Client: How does a minibinder grip a site that mixes greasy helical surfaces, charged side chains and strand backbone needing hydrogen bonds? My target is the Flp pilus-assembly TadG-like N-terminal domain-containing protein from Acetatifactor.

Target sequence: MVFLSILLYSLLQIEVYRASALYLEDALAASNLASAIIDIEEYGSTQNLIIGDPLLAFDRYTTALKGNLNLDDSWQCENKRMISGRVEVIDYVIYNCVKEKIYACRVGEEGILASWEGTLGQERAPNGILVESTGVYSEITFPVEGILGVCTQARKGKLVDIVAND

Starting binder: DRDRERVSIDEALVENYLAARRGGPPPLPPLPGMSPKLARLLANLQADEDNEELAERRYEEYREARRRRRRRR

Computed backbone of the complex, before any changes:
Amino acid sequence: MVFLSILLYSLLQIEVYRASALYLEDALAASNLASAIIDIEEYGSTQNLIIGDPLLAFDRYTTALKGNLNLDDSWQCENKRMISGRVEVIDYVIYNCVKEKIYACRVGEEGILASWEGTLGQERAPNGILVESTGVYSEITFPVEGILGVCTQARKGKLVDIVAND
Amino acid sequence: DRDRERVSIDEALVENYLAARRGGPPPLPPLPGMSPKLARLLANLQADEDNEELAERRYEEYREARRRRRRRR
């Protein structure tokens, strides 16, 4: 009886984890997209997709992420569904693709942390995905309560890029 | 791959407009090359600026439709 109860509890926890992972992926993608602030005048005149204000983009990202994950001003999860503590943004990178070049910018709380150039077809996001168009990569860490109350630190990264309309 | 999500230019512009409305500058007029569907959506949201409930409902419907397209793949 005790062994079967532990097994059933473990199977239920796996299903809860899977549903929570989809929620996190959607929230991260939505937050990346909200931060991908397109310079509309540049797009209208040159057809280039440029995220032209990295600091504003990062500010919009953190605001959107807190809303999408129900976090307070201290990055704590108020509902404690999957996330059992504080969320931390560990990477935020903007990629601007113009012709065959990529202009990349890493942003954090202190401002622009780094910027570099890459080549279309060769530059990869931190999660190894090839950068093919203008977009945003972000990565967070967060604590999760696992089986039998054991807490672990999880990581999730997501690239959102913008492509031509169908 | 679940680690990448691709969005259309129209989806990105809608998200930018809704984000700007909450605290940013006034929405820009439609640009050349903008799809008729997106231009109509933005015009409707601008016309209903005093009706925040309607705007939020339309935004949530748009997000839900995007999630369903992603799930059907």

Consultant: All structures and binding effects here are computed estimates, untested by experiment. The starting binder has no reliably predicted placement on the target.

Client: What does the binder mutant Asp3Leu/Val7Arg/Glu15Leu/Asn16Trp do?

Consultant: Computed binding stays about level, so the starting design remains. Despite the new hydrophobic side chains, there is still no dependable complex to interpret.

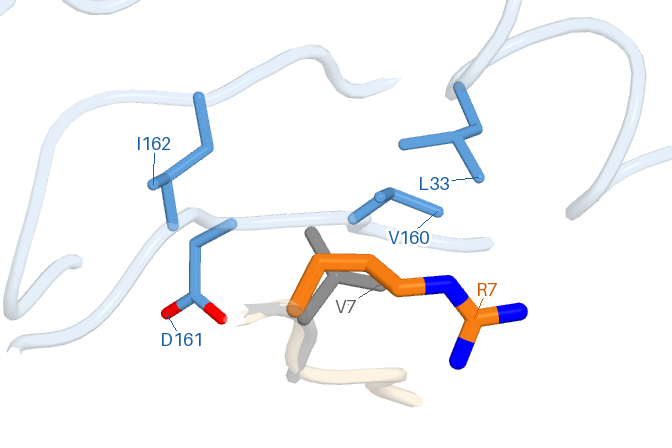
Val7Arg, with the old side chain gray, the new one orange, and target Leu33, Val160, Asp161 and Ile162 blue. Only one of the repeated predictions is pictured each time, with dashes for its possible hydrogen bonds; the text counts only contacts that most of the models share.

Client: And Asp3Gly/Ala19Asn?

Consultant: Computed binding goes up, making this the best design so far. A defined complex appears: in a binder loop, Gly3's backbone hydrogen-bonds to target Asn127 and Leu159, while Asn19, in the binder's first helix, bonds to target Ala34's backbone. Either substitution could be responsible.

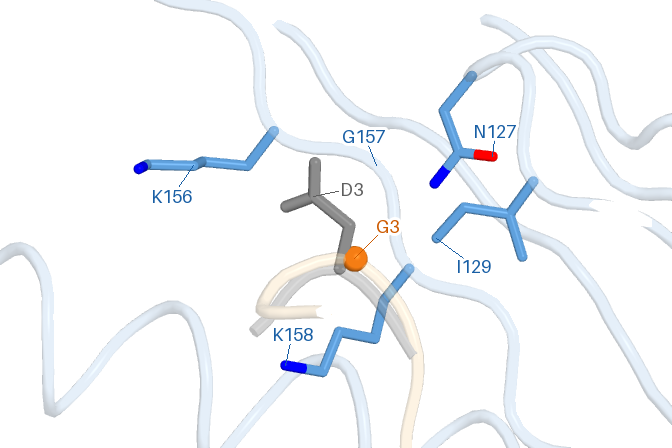
Asp3Gly beside target Asn127, Ile129 and Lys158.

Client: What about Arg6Lys/Ile9His/Asn16Ser/Leu31Glu?

Consultant: Computed binding goes down sharply, and the placement becomes uncertain. Previously, binder Arg6 pairs with target Glu132 and Asp161, and binder Asn16 bonds to target backbone. Binder Ile9 and Leu31 rest against target Tyr43 and Ile40, respectively, where polar replacements plausibly fit poorly.

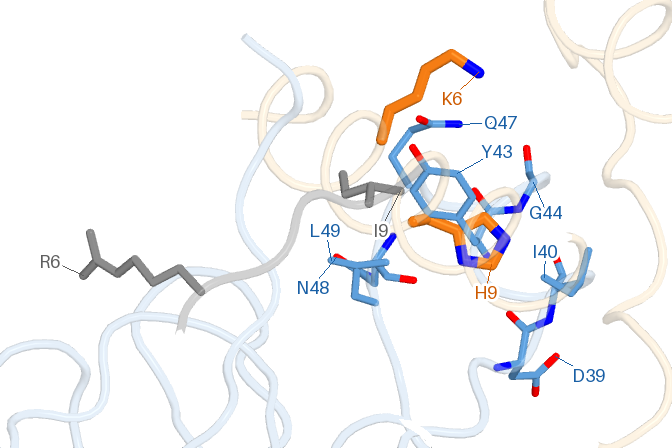
Ile9His and Arg6Lys laid onto the earlier pose, with target Ile40, Tyr43 and Leu49.

Client: How does Glu5Asp/Arg6Leu/Ile9Leu/Pro32Tyr fare?

Consultant: Computed binding goes far down, with no trustworthy complex. Leucine cannot form binder Arg6's salt bridges, and its branching may not match Ile9's fit against target Tyr43 and Ile162. Neither effect is isolated.

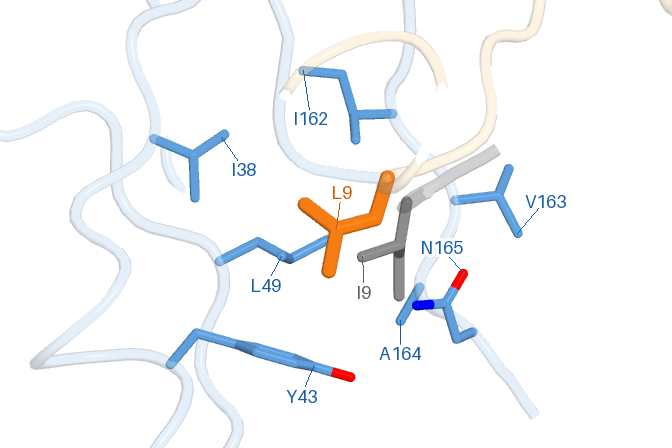
Ile9Leu among target Tyr43, Leu49 and Ile162.

Client: And Arg2His/Glu5Arg/Asp10Gly/Glu15Lys?

Consultant: Computed binding goes down, and the docking is unresolved. Beforehand, binder Glu5 pairs backbones with target Leu159 and Asp161, and binder Asp10 bonds to target Asn165. Glycine might loosen the binder's first helix, but several charges change too.

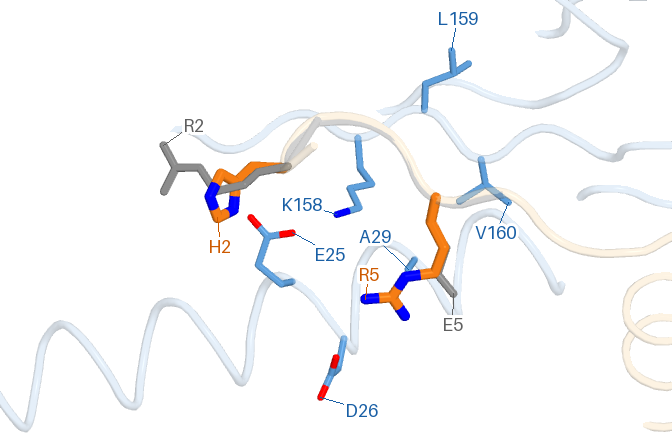
Glu5Arg and Arg2His with target Glu25, Asp26 and Lys158.

Client: What follows from Glu5Trp/Leu13Val/Asn19Phe/Arg66Tyr?

Consultant: Down goes computed binding, again without a clear placement. Phenylalanine cannot make binder Asn19's side-chain hydrogen bond, and valine may fall short of target Ile38 and Ile40, which binder Leu13 reaches. The cause stays open.

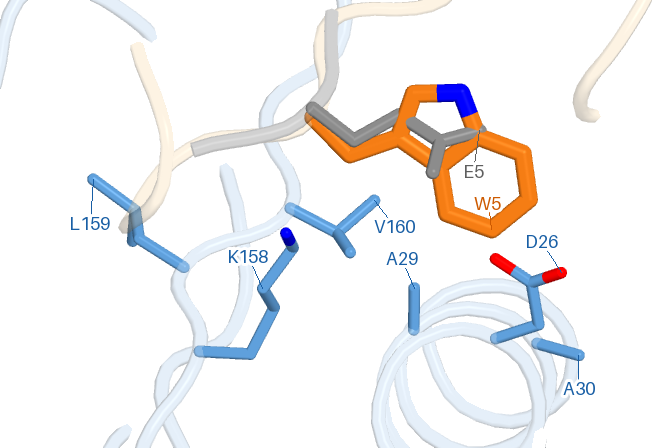
Glu5Trp near target Asp26, Ala29 and Val160.

Client: What about Asn16Gln/Pro25Leu/Leu28Pro/Ser35Lys?

Consultant: Computed binding goes up, and all four carry forward. The binder's longer Gln16 bonds to the backbone of target Leu33 and Ala36, instead of Ala36 and Ile38. Binder Leu25 leans on target Arg60, which proline only grazes. Binder position 28 lets go of target Ile40, and position 35 still has no lasting contact. The credit cannot be divided.

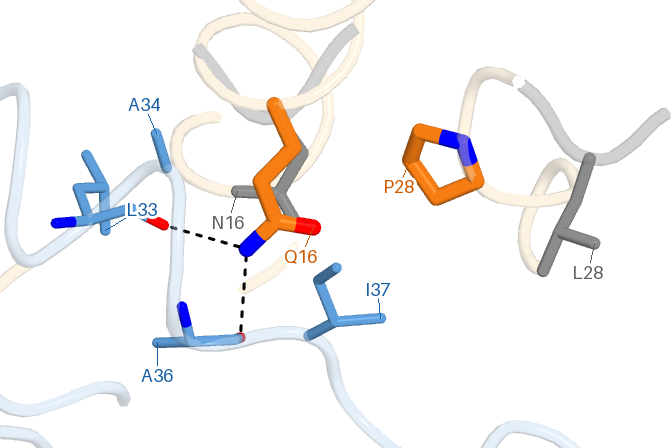
Asn16Gln and Leu28Pro, the old binder laid onto the new pose, with target Leu33, Ala36 and Ile37.

Client: And Gly23Phe alone?

Consultant: Computed binding is essentially unchanged, so it is not kept. The ring reaches from the first helix to target Ala64 and Gly67, but binder Asn19 and Arg22 lose those same partners, suggesting an even trade.

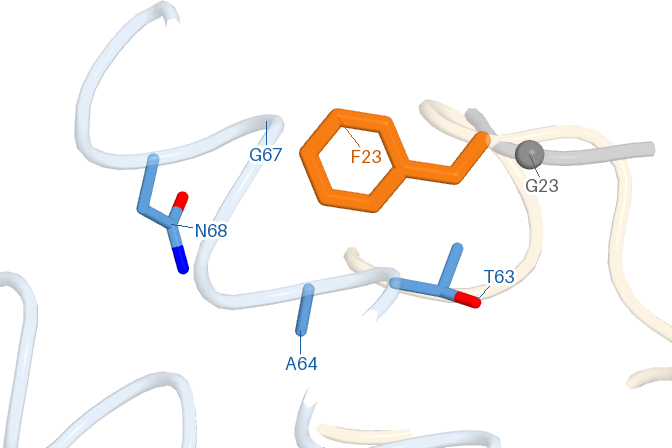
Gly23Phe beside target Ala64 and Gly67.

Client: What about Glu15Phe/Gly23Phe?

Consultant: Computed binding goes up greatly, giving the best design so far. Since Gly23Phe alone is neutral, Glu15Phe makes the difference, at least alongside it. In the first helix, Phe15 covers target Ala30 and Leu33, as glutamate does, and adds Ala34. This nonpolar patch probably prefers a ring to a carboxylate, which is costly to take out of water.

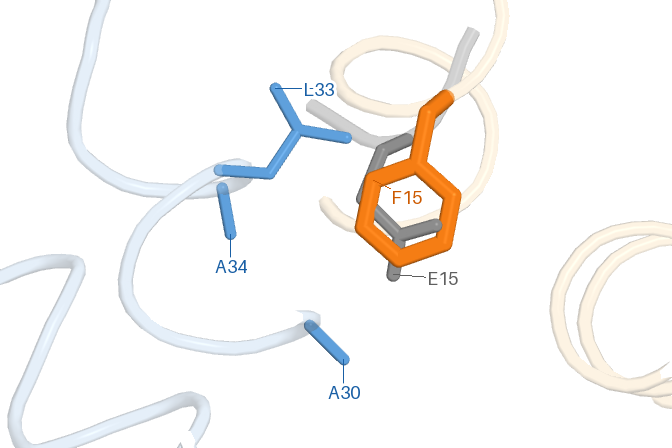
Glu15Phe against target Ala30, Leu33 and Ala34.

Client: And the reversions Gly3Asp/Gln16Asn?

Consultant: They send computed binding far down. Binder Asp3 gains a salt bridge to target Lys156 but loses the bond to target Asn127. The shorter binder Asn16 still bonds to backbone but no longer nestles against target Ala34 and Ile37. Either loss may outweigh the new charge pair.

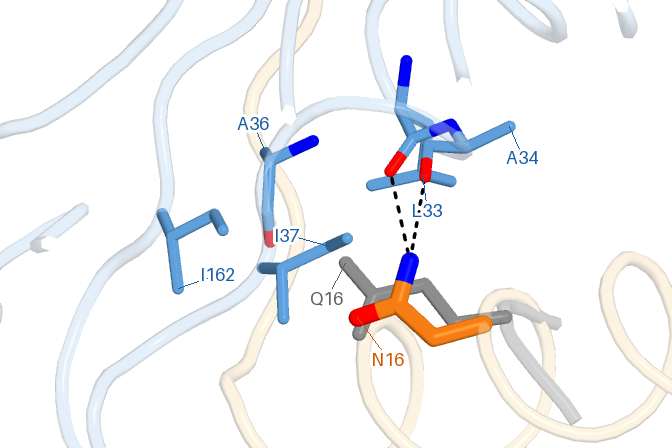
Gln16Asn with target Leu33, Ala34, Ala36 and Ile37.

Client: What does Arg4Asp/Arg66Asn do?

Consultant: Computed binding goes down steeply. Arg4, on the binder's strand, forms salt bridges with target Glu132 and Asp161 and bonds to target Leu130's backbone. Aspartate loses these and brings negative charge to an acidic patch. That likely matters more than losing binder Arg66's glancing contacts.

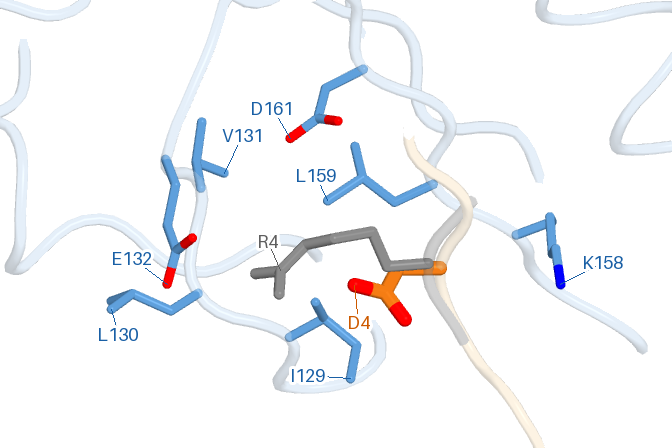
Arg4Asp near target Leu130, Glu132 and Asp161.

Client: And Arg2Pro?

Consultant: Computed binding holds steady, and Arg2 stays. Both residues bond to target Lys158 through the binder's loop backbone, so the side chain seems to matter little.

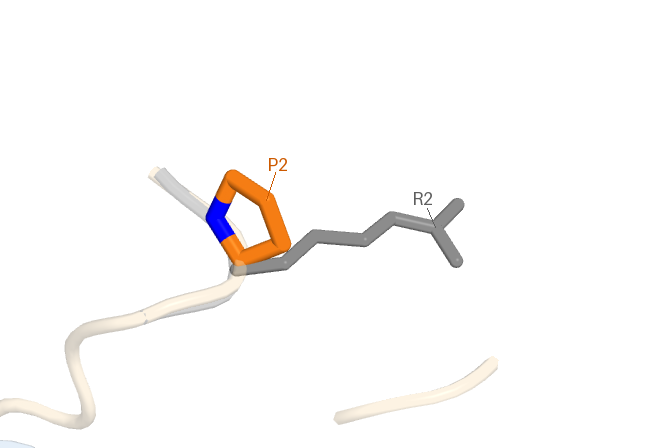
Arg2Pro, with no target residue close enough to draw.

Client: How about Arg2Met/Phe23Ile?

Consultant: Here computed binding goes down. Binder Met2 keeps the backbone bond, while Ile23 trades target Ala64 and Gly67 for Thr63, and binder Arg63 loses its packing against target Asn68. Because glycine is tolerated at 23 in an earlier design, isoleucine's branched shape may be the trouble.

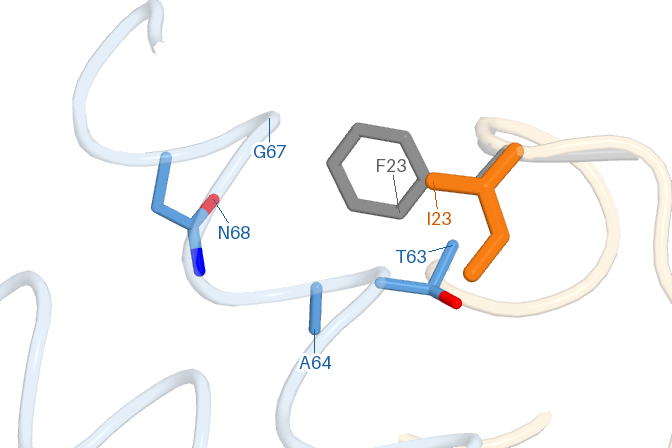
Phe23Ile beside target Thr63, Ala64 and Gly67.

Client: What happens with Asn19Ser?

Consultant: Computed binding goes up, and serine is kept. It only brushes target Ala34, where asparagine presses closer. Elsewhere, binder Ile9 gains a backbone bond to target Asn165 but loses some packing. A smaller residue may let the helix resettle, though the contacts give no clear explanation.

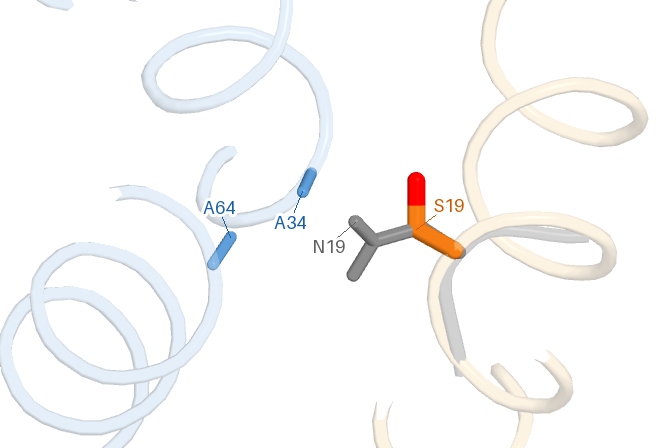
Asn19Ser with target Ala34 and Ala64.

Client: And Ser8Pro/Ala55Met?

Consultant: Up goes computed binding, so both join the best design so far. Like serine, binder Pro8 merely skims target Val163 and Asn165, and position 55, in the third helix, has no stable target contact either way. Proline might stiffen the strand's end, but these contacts do not explain the gain.

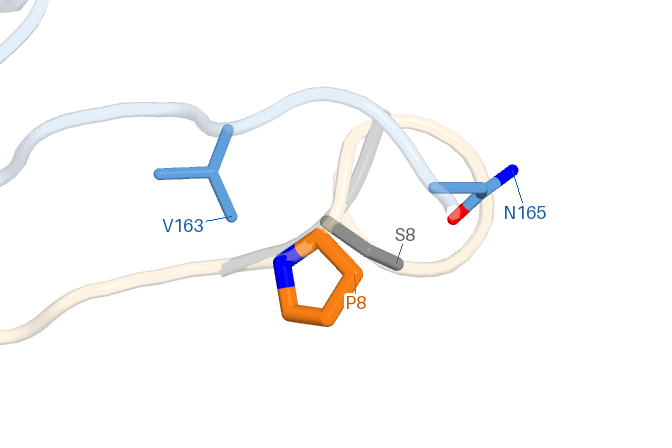
Ser8Pro near target Val163 and Asn165.

Client: What about Ala43Glu/Glu52Pro?

Consultant: Computed binding goes down. These positions, in the binder's second and third helices, make no consistent target contact before or after. The effect is presumably indirect, perhaps proline disturbing its helix.

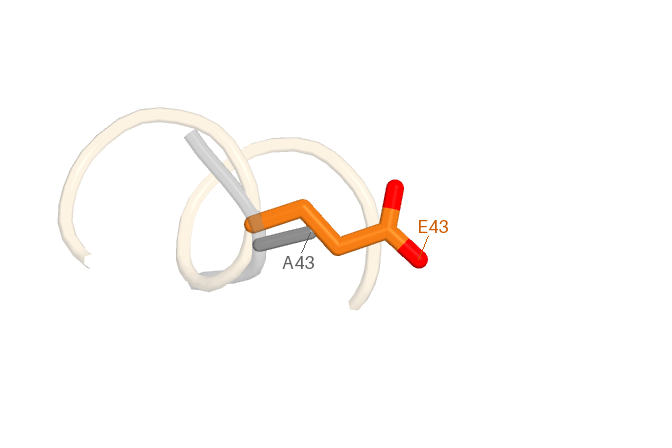
Ala43Glu, with no target residue within drawing range.

Client: And Leu31Pro/Arg68Glu?

Consultant: This mutant takes computed binding down. Binder Pro31 sits more firmly on target Ile40 than leucine does, but its loop neighbors Pro29 and Pro32 lose target Ile40 and Gly44, suggesting a reshaped loop. Binder position 68 has no regular target contact, although its charge reversal could contribute.

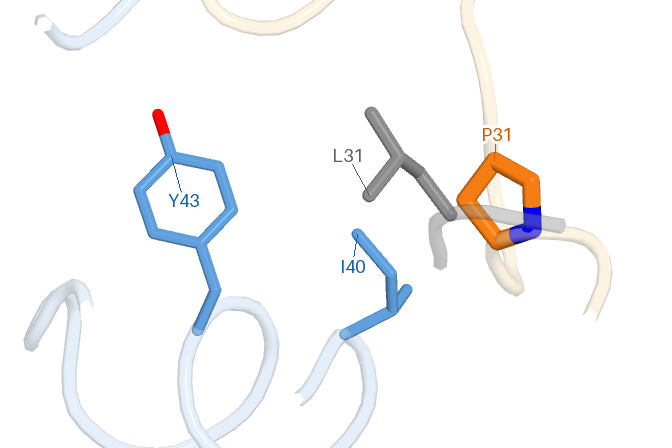
Leu31Pro beside target Ile40 and Tyr43.

Client: Which design is best overall?

Consultant: The one completed by Ser8Pro/Ala55Met, with a confidently predicted interface and computed binding far above the start. Altogether it carries Asp3Gly/Ser8Pro/Glu15Phe/Asn16Gln/Ala19Ser/Gly23Phe/Pro25Leu/Leu28Pro/Ser35Lys/Ala55Met.

Its sequence: DRGRERVPIDEALVFQYLSARRFGLPPPPPLPGMKPKLARLLANLQADEDNEELMERRYEEYREARRRRRRRR

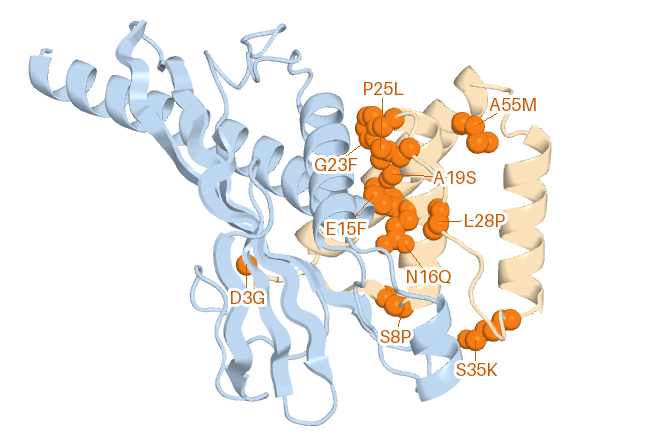
The whole complex, with the target pale blue, the binder pale orange and side chains that differ from the start as orange spheres.

Client: So what does this target want?

Consultant: The predictions favor a binder strand that pairs backbones with target Leu159, Asp161 and Val163, with binder Arg4 and Arg6 offering positive charge to the target's Glu132 and Asp161. In the first helix, they favor nonpolar Ile9 against target Tyr43 and Ile162, aromatic Phe15 on target Ala30 and Leu33, and a small serine at 19. Those last two have the most direct support. Binder Gly3 and the long amide of Gln16 are favored jointly, while Phe23 covers target Ala64 and Gly67. From the third helix, binder Arg63, Arg67 and Arg70 pair with target Asp26, though no mutant probes them.

On the less certain evidence of combined substitutions, the predictions argue against replacing the strand's arginines, putting isoleucine at binder position 23, or adding proline at 31 or 52.